Tuning a nanobody against a head-tail adaptor protein

The target is a head-tail adaptor protein, or possibly one domain of it. The site lies mostly on its beta strands, with neighbouring loops and a helical stretch around the edges.

Target sequence: MSRPRLNRLLVLEEAVRVADGAGGHRLDWQAKGEVWAEVTAGSGSERAGEFVTLASVPFTIVVRAAPVGAARRPRPEQRFREGARIFRILAVAERDREGHYLSCFAREEVVA

The binder is a 112-residue nanobody that starts as: EVQLVESGGGLVQAGGSLRLSCVASGITLSNKIMAWYRQPPGNERDWVATITPSQTQYADSVKGRFTVSRDNAKNTLYLQMNSLEPEDTATYYCWDFWLNIWGQGTLVTVSS

Computed backbone of the complex, before any changes:
């Protein structure tokens, strides 16, 4: 497996529920830190094109594995932000046997 | 047509166990990234567990109590839930990452 090219700077964010003053809640997104990443559209180990819709393209986002529990270690349901672009993290797996990198499987969200 | 159908939900007392099933048709589940989510009444969907070809991952709130697995011969994803608590009450959904498809859900109610 080739060494990832970590050439994109992303902000890792985590949702926090806050009261909205009307008896409900809204999500605030809190920055957890910046990470360098390799961002690849549509790549993965599954068969490409099988039942894929055109409304959303999956991304594989590779980062260096911060220690378990560290603020900059990505987890499912967090998101990466790159300027106006938002990538919701849906799954995280170790990329290599030594645990040096994580693959974050994400989908880009449309930002209004 | 690709479908995911959850079953196995019901009413259970706190401390009890329940096994949910998600049967897939139109796709094979082997080597897929699959997840379980749950939606507590009146709340947003929360991530529960993910299974990849090589790993499983769990939300902190269920770690040690829930186990995700798959049976490739039956094309079925499972969620074994032990030591259930009232806070586990939710509709549970299975989800396919690549296709971004959801099942219809199965209701789990945990009484105190």
């Amino acid at each position: 497996m080739s060494r990832p090219r970590l050439n994109r700077l992303l902000v890792l964010e985590e949702a926090v529920r806050v009261a909205d003053g009307a008896g409900g809640h809204r999500l605030d997104w809190q920055a957890k830190g910046e990470v360098w990443a390799e961002v690849t559209a549509g790549s993965g180990s599954e068969r490409a094109g099988e039942f894929v819709t055109l409304a959303s393209v999956p991304f594989t986002i590779v980062v260096r594995a911060a220690p378990v529990g560290a603020a900059r270690r990505p987890r499912p349901e967090q998101r990466f932000r790159e300027g106006a672009r938002i990538f919701r993290i849906l799954a995280v797996a170790e990329r290599d046997r030594e645990g040096h990198y994580l693959s974050c499987f994400a989908r880009e969200e449309v930002v209004a | 047509e690709v479908q995911l159908v959850e079953s196995g939900g019901g009413l259970v007392q706190a401390g009890g166990s329940l096994r949910l099933s998600c049967v897939a048709s139109g796709i094979t589940l082997s080597n897929k990234i699959m997840a379980w989510y749950r939606q507590p009444p009146g709340n947003e969907r929360d991530w529960v567990a993910t299974i990849t070809p090589s790993q499983t991952q769990y939300a902190d709130s269920v770690k040690g109590r829930f186990t995700v697995s798959r049976d490739n011969a039956k094309n079925t994803l499972y969620l074994q839930m032990n030591s259930l608590e009232p806070e586990d009450t939710a509709t549970y959904y299975c989800w396919d990452f690549w296709l971004n498809i959801w099942g219809q859900g199965t209701l789990v109610t945990v009484s105190s």

All structures here are computed, and every verdict on binding is a prediction drawn from them, not a measurement. Numbering is sequential along each chain, with no antibody scheme. Mutations are always in the binder, and target residues are identified as such.

The starting design is the initial baseline. In CDR3, Phe97 rests against target Pro58, Leu90, Phe105 and Ala106, Trp98 meets target Gly42 and Pro58, and both hydrogen bond through their backbones to target Arg107. CDR2 runs beside target Ala91 to Glu94, while framework residues Tyr37 and Trp47 reach target Glu77.

Candidate 1 changes isoleucine 33 to leucine and phenylalanine 97 to tyrosine, and predicted affinity falls. In the baseline, Ile33 of CDR1 and Phe97 both lean on target Phe105. The variant cannot be placed reliably, so its contacts are unknown. A hydroxyl may be unwelcome in that nonpolar patch, but neither mutation is tested alone.

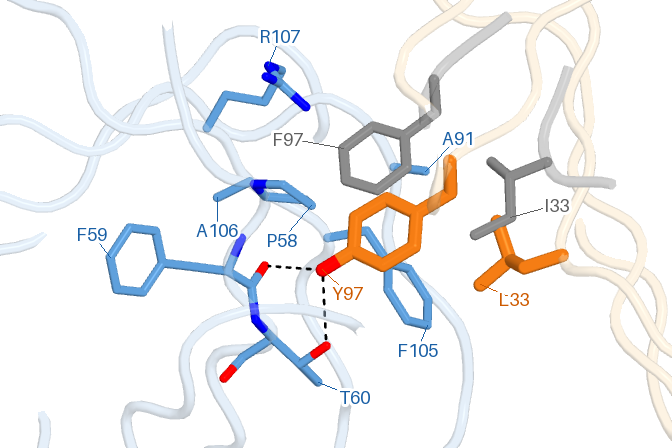
Phenylalanine 97 to tyrosine and isoleucine 33 to leucine near target Pro58 and Phe105, with old side chains gray, new ones orange and target residues blue. Throughout, dashed lines are the polar contacts of just the one model drawn; only those that persist from model to model count as bonds in the text.

Candidate 2 changes isoleucine 27 and isoleucine 33 to leucine, which is predicted to be harmless. Leu27 grazes target Glu50, where Ile27 had no lasting contact, and Leu33 keeps target Phe105 while adding Ala91. Trp98 also reaches target Phe105, but Gln55 loses its hydrogen bond to the target Glu94 backbone. The baseline stays, and the tolerance of Leu33 makes Tyr97 the likelier culprit in candidate 1.

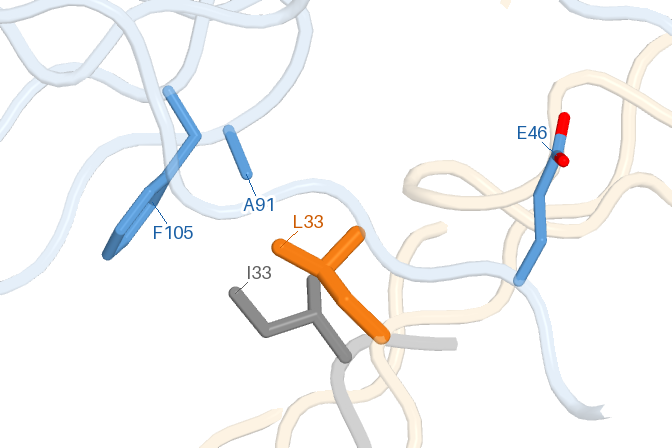
Isoleucine 33 to leucine, with target Glu46, Ala91 and Phe105.

Candidate 3 combines isoleucine 27 to leucine, glutamine 55 to serine and leucine 99 to glycine. Predicted affinity holds about level, so nothing is kept. The short Ser55 in CDR2 gives up glutamine's packing against target Ala93 and Glu94 and its hydrogen bond, suggesting these contribute little here. Position 27 stays off the target, and 99 remains marginal.

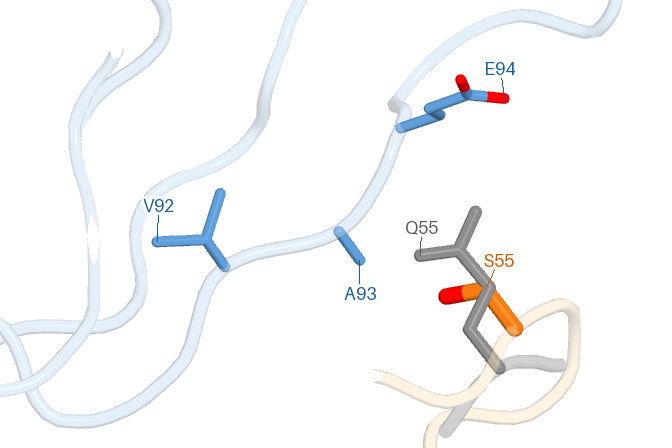
Glutamine 55 to serine beside target Val92, Ala93 and Glu94.

Candidate 4, threonine 50 to leucine with phenylalanine 97 to leucine, is predicted to destabilize the complex. Thr50 of CDR2 sits against target Ala91 in the baseline, and the variant has no dependable binding mode. Leucine could crowd that strand at 50, or fail to replace the broad, flat ring at 97.

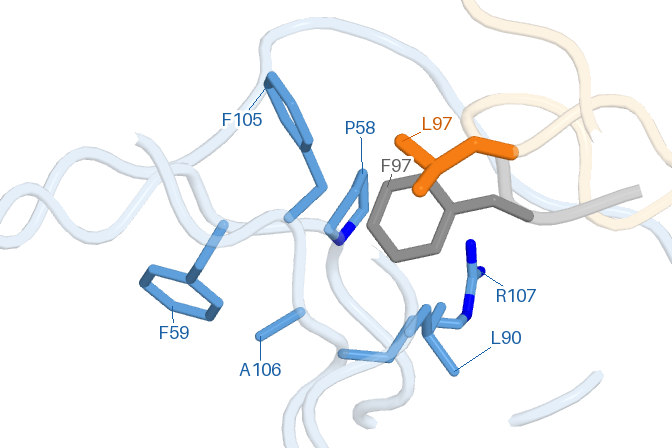
Phenylalanine 97 to leucine among target Pro58, Leu90 and Phe105.

Candidate 5 brings lysine 32 to arginine, phenylalanine 97 to histidine and asparagine 100 to lysine, a set predicted to be harmful. Its placement is uncertain, leaving only the old contacts as a guide. Lys32 has no regular partner, but histidine would bring polarity to the greasy surroundings of Phe97. Lysine would add a positive charge where Asn100 meets target Arg107, possibly repelling it.

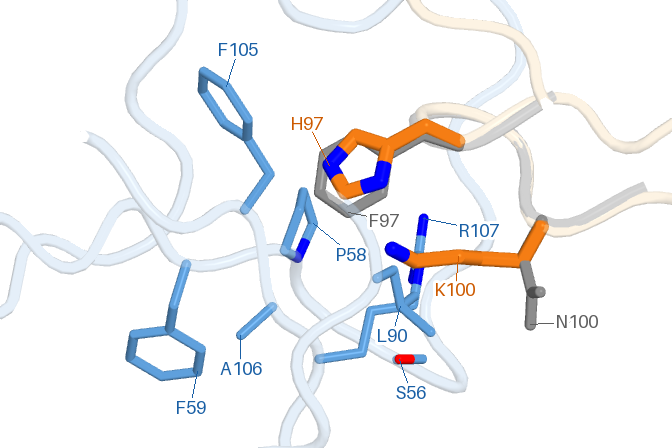
Phenylalanine 97 to histidine and asparagine 100 to lysine, overlaid on the baseline pose near target Phe105 and Arg107.

Candidate 6 changes asparagine 31 to aspartate, isoleucine 33 to valine and glutamine 57 to asparagine. The prediction is neutral and the baseline stands. Position 31 remains out of contact, and Val33 still meets target Phe105. Asn57 preserves the hydrogen bond to the target Val92 backbone while its packing moves from target Val92 to Ala93. Shorter side chains of the same chemistry apparently suffice.

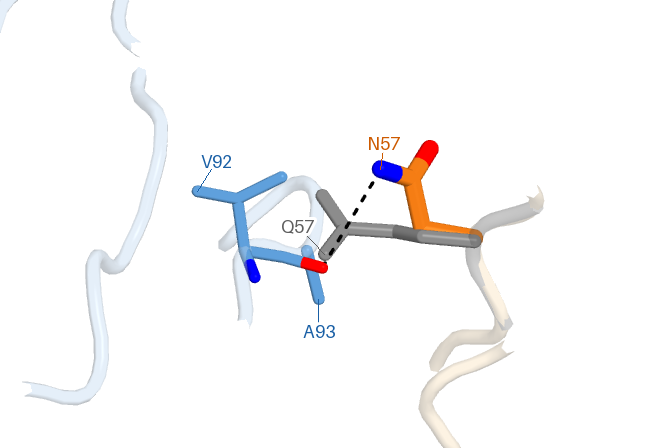
Glutamine 57 to asparagine by target Val92 and Ala93, with the old binder overlaid on the new pose.

Candidate 7, isoleucine 27 to valine plus leucine 99 to histidine, is predicted to be harmless and is not adopted. Neither residue at 27 engages the target, and His99 loses only a faint brush with target Arg107. There seems to be little at stake at either position.

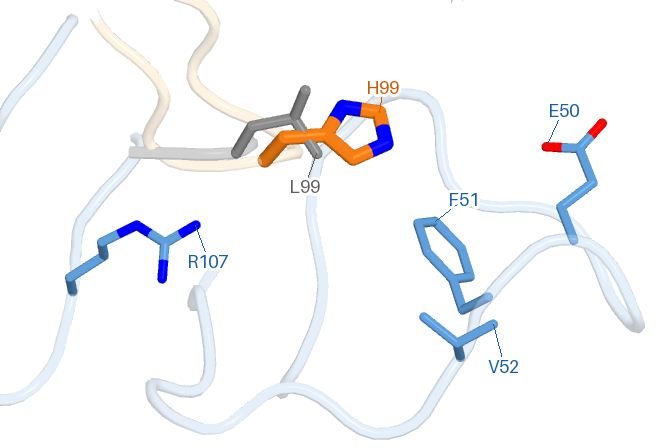
Leucine 99 to histidine, with target Glu50, Phe51 and Arg107.

With glycine 26 to asparagine and isoleucine 33 to arginine in candidate 8, predicted affinity falls. Gly26 makes no sustained contact, and no trustworthy arrangement emerges for the variant. Since isoleucine, leucine and valine at 33 can all sit against target Phe105, a long, charged arginine there is the more plausible problem.

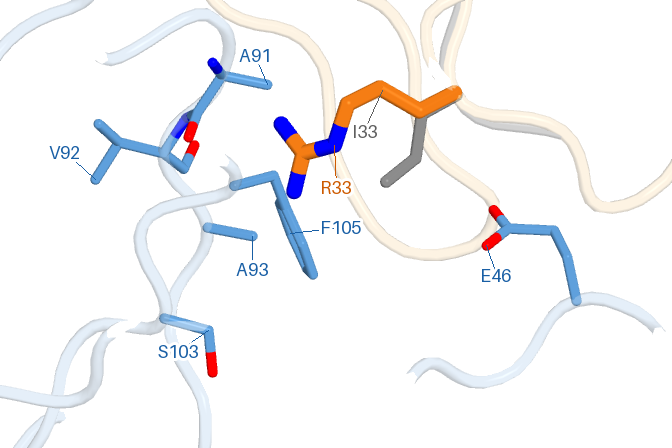
Isoleucine 33 to arginine, overlaid on the baseline pose near target Glu46, Ala91 and Phe105.

Candidate 9 changes phenylalanine 97 to leucine, leucine 99 to valine and asparagine 100 to aspartate, and is predicted to be harmful. Aspartate might pair with target Arg107, but the complex is too uncertain to show it. Every candidate so far that replaces Phe97 fares worse, which suggests that its ring matters, although other mutations always accompany the change.

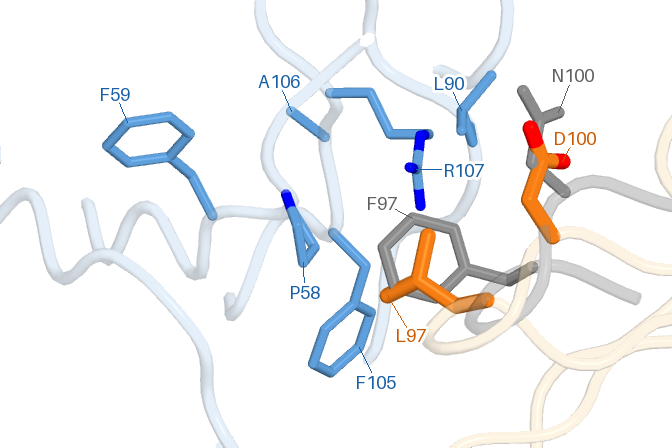
Phenylalanine 97 to leucine and asparagine 100 to aspartate near target Pro58, Phe105 and Arg107.

Candidate 10 pairs asparagine 31 to aspartate with tryptophan 95 to methionine. Predicted affinity rises, and this becomes the baseline. Asp31 stays clear of the target, while Met95 in CDR3 only skims target Leu90, which tryptophan packed against. Elsewhere Gln57 gains target Ala91 and Phe97 gains packing against target Arg107, while Gln55 loses its bond to target Glu94. A smaller residue may let its neighbours settle, but the contacts do not clearly explain the gain.

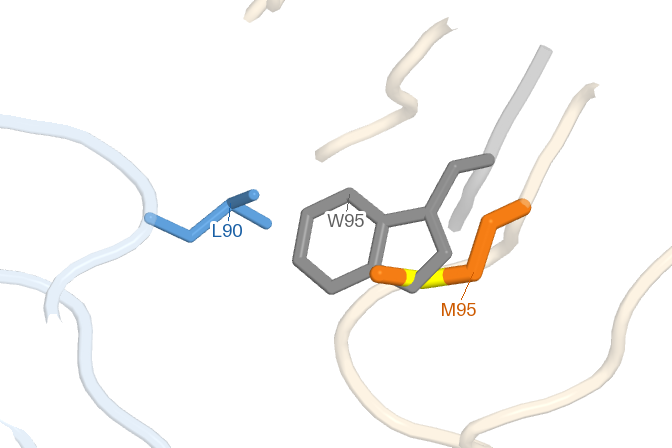
Tryptophan 95 to methionine next to target Leu90.

Candidate 11, serine 54 to threonine with glutamine 55 to asparagine, is predicted to be helpful, and both mutations carry forward. Thr54 makes a light contact with target Ala93 that serine lacked. Asn55 does what Gln55 does in candidate 10, bonding to the target Val92 backbone and lying against target Ala93. Gln57 loses target Ala91. These small differences leave the improvement largely unexplained.

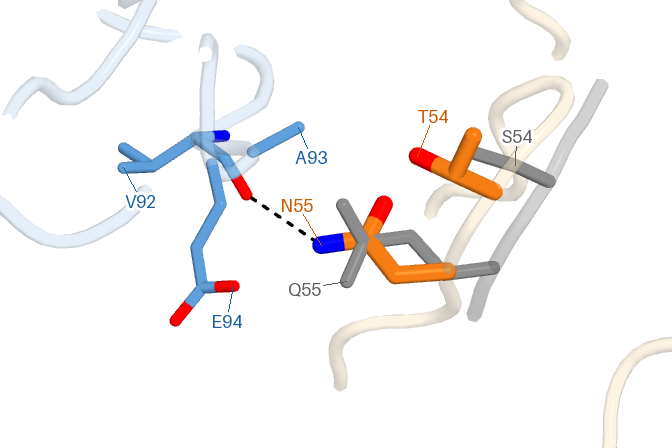
Serine 54 to threonine and glutamine 55 to asparagine along target Val92, Ala93 and Glu94.

Candidate 12 changes glutamine 57 to glycine, methionine 95 back to tryptophan and tryptophan 98 to phenylalanine. It is predicted to stabilize the complex greatly and becomes the baseline. The binder shifts on the target. Where Trp98 touched only target Gly42 and Pro58, Phe98 also reaches target Glu46, Glu50, Phe51 and Leu54, and its backbone bonds to target Arg107. Trp95 recovers target Leu90, while Gly57 gives up glutamine's packing against target Pro76 and Val92 and its bond to the latter.

In the shifted complex, Ile33 gains target Ser43, Tyr37 trades packing against target Leu90 for a bond to its backbone, and Trp47 exchanges target Glu77 for Ala91. Asn55 lets go of the target Val92 backbone and now bonds to that of target Arg95. Plausibly the smaller ring nestles in where tryptophan cannot, while glycine gives CDR2 room to move, but the three mutations share the credit.

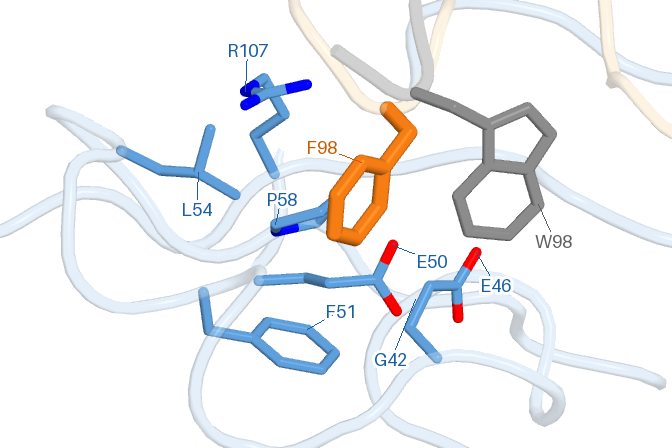
Tryptophan 98 to phenylalanine among target Gly42, Glu46, Glu50, Phe51, Leu54 and Pro58.

Candidate 13 takes threonine 50 to alanine and phenylalanine 98 to tyrosine, and predicted affinity falls. In this baseline Thr50 bonds to the target Val92 backbone and packs against target Val92, Ala93 and Phe105. Alanine, smaller and without a hydroxyl, hardly reaches that surface. Tyr98 keeps its backbone bond but packs only against target Gly42 and Pro58, and Phe97 loses target Phe59. Either mutation could account for the drop.

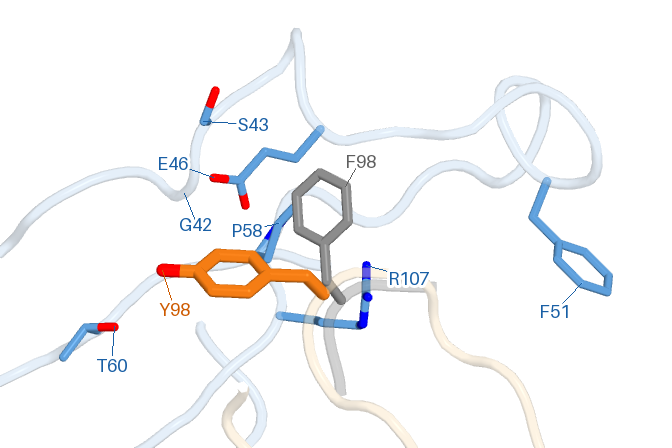
Phenylalanine 98 to tyrosine, with target Gly42, Phe51, Pro58 and Arg107.

Candidate 14, asparagine 55 to aspartate with glycine 57 to serine, is predicted to be very harmful. Asp55 loses the packing against target Glu94 and the bond to the target Arg95 backbone. Its side chain cannot donate a hydrogen bond, and its charge may be repelled by target Glu94 and Asp96. Ser57 gains contact with target Ala93 and a bond to the target Glu94 backbone, but Thr56 loses its own backbone bond there, and Thr50 stops packing against target Val92. The new bond may come at the expense of a better-placed one.

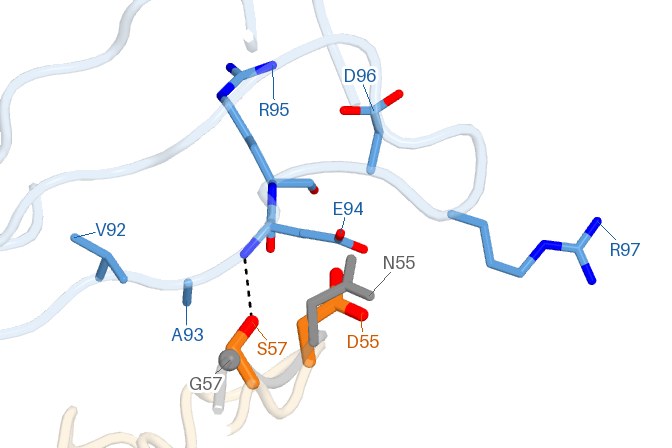
Asparagine 55 to aspartate and glycine 57 to serine along target Ala93, Glu94, Arg95 and Asp96.

In candidate 15, tryptophan 95 to phenylalanine comes with phenylalanine 98 to tyrosine, and predicted affinity falls sharply. Phe95 still meets target Leu90, but the packing of Tyr98 shrinks to target Ser43 and Pro58. Ile33 loses target Ser43, Trp47 loses target Ala91, and Phe97 swaps target Phe59 for Leu90. Both Tyr98 candidates lose the wider set of Phe98 contacts, so the hydroxyl probably fits poorly, though Phe95 may add to the cost.

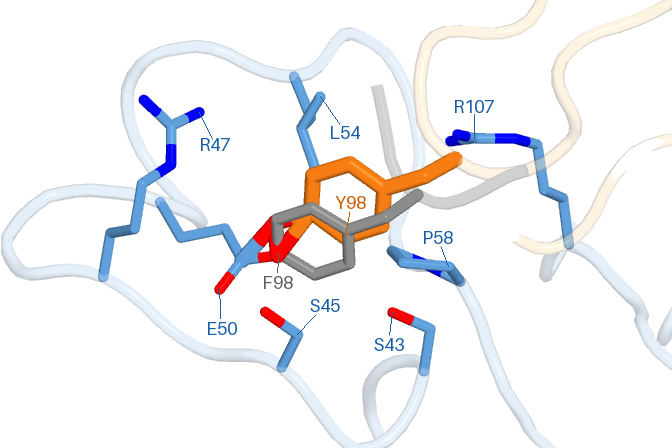
Phenylalanine 98 to tyrosine near target Ser43, Leu54, Pro58 and Arg107.

Candidate 16 changes phenylalanine 98 to histidine and asparagine 100 to alanine, which is predicted to destabilize the complex severely. His98 retains only the backbone bond to target Arg107, and Ala100 scarcely reaches that arginine, which asparagine packed against. Phe97 again loses target Phe59, and binder Lys63 comes close to the like-charged target Arg73. A smaller, polar ring seems unable to stand in for phenylalanine.

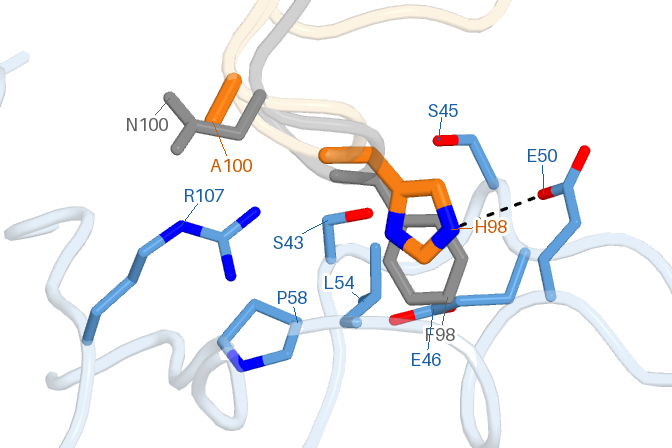
Phenylalanine 98 to histidine and asparagine 100 to alanine, with target Leu54, Pro58 and Arg107.

Candidate 17 combines threonine 50 to isoleucine, phenylalanine 97 to isoleucine and asparagine 100 to glycine. Predicted affinity falls steeply, and the modelled complex is too doubtful to read. The mutations remove the hydroxyl that bonds to target Val92, the ring lying against target Pro58, Phe59, Phe105 and Ala106, and the side chain beside target Arg107. Any of these losses could contribute.

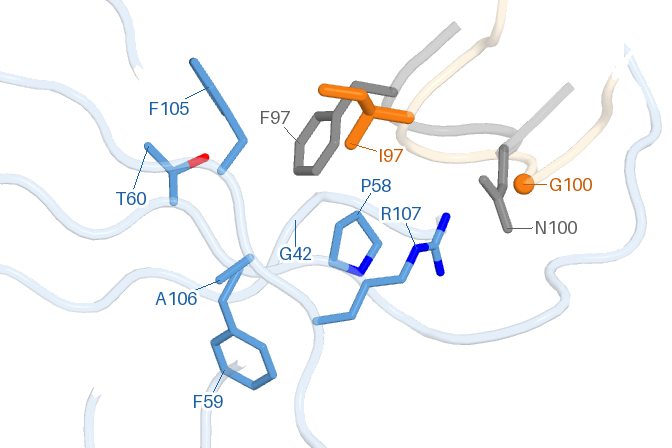
Phenylalanine 97 to isoleucine and asparagine 100 to glycine near target Phe59, Phe105 and Arg107.

Candidate 18 changes threonine 50 to arginine, threonine 56 to isoleucine and phenylalanine 98 to tryptophan, and is predicted to be strongly harmful. It finds no convincing position on the target. Arginine is probably too large and charged for the snug spot Thr50 occupies, and tryptophan at 98 made narrower contacts in earlier designs. Thr56 bonds to target Glu94 through its backbone, so the effect of its replacement is harder to judge.

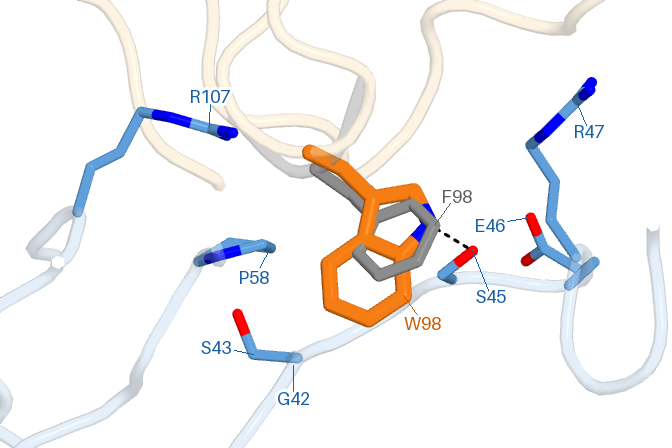
Phenylalanine 98 to tryptophan beside target Gly42, Glu46, Pro58 and Arg107.

The best design overall is candidate 12, with a confidently modelled interface and far better predicted binding than the start. It carries asparagine 31 to aspartate, serine 54 to threonine, glutamine 55 to asparagine, glutamine 57 to glycine and tryptophan 98 to phenylalanine, with Trp95 restored.

Its sequence is: EVQLVESGGGLVQAGGSLRLSCVASGITLSDKIMAWYRQPPGNERDWVATITPTNTGYADSVKGRFTVSRDNAKNTLYLQMNSLEPEDTATYYCWDFFLNIWGQGTLVTVSS

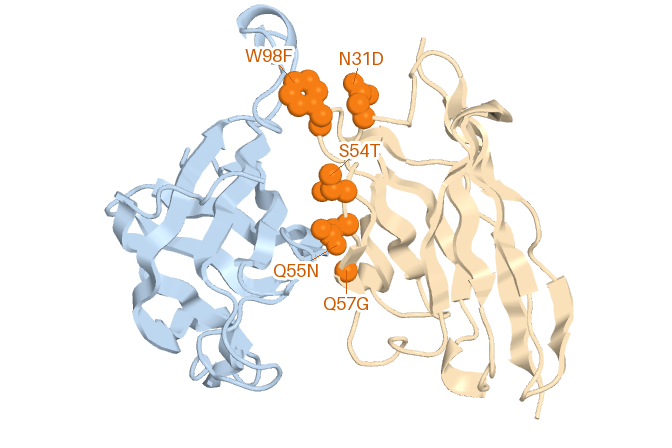
The whole final complex, with the target pale blue, the binder pale orange and side chains that differ from the start as orange spheres.

For this target, the predictions favor two adjacent phenylalanines in CDR3, each bonding through its backbone to target Arg107. Phe97 covers the nonpolar patch around target Pro58 and Phe105, and Phe98 extends toward target Phe51 and Leu54. They are supported by Trp95 on target Leu90, Asn100 on target Arg107 and an aliphatic residue at 33 on target Phe105, with framework Tyr37 and Trp47 alongside target Leu90 to Val92.

In CDR2 they favor compact, uncharged residues that can bond to the target's backbone: Thr50 to target Val92, Asn55 to target Arg95 and the Thr56 backbone to target Glu94, with glycine at 57. Positions 27, 31 and 99 appear permissive. Bearing in mind that the mutations come in groups, the predictions argue against replacing Phe97, putting a more polar or larger ring at 98, changing the size of Thr50, or introducing charge at 33, 50 or 55.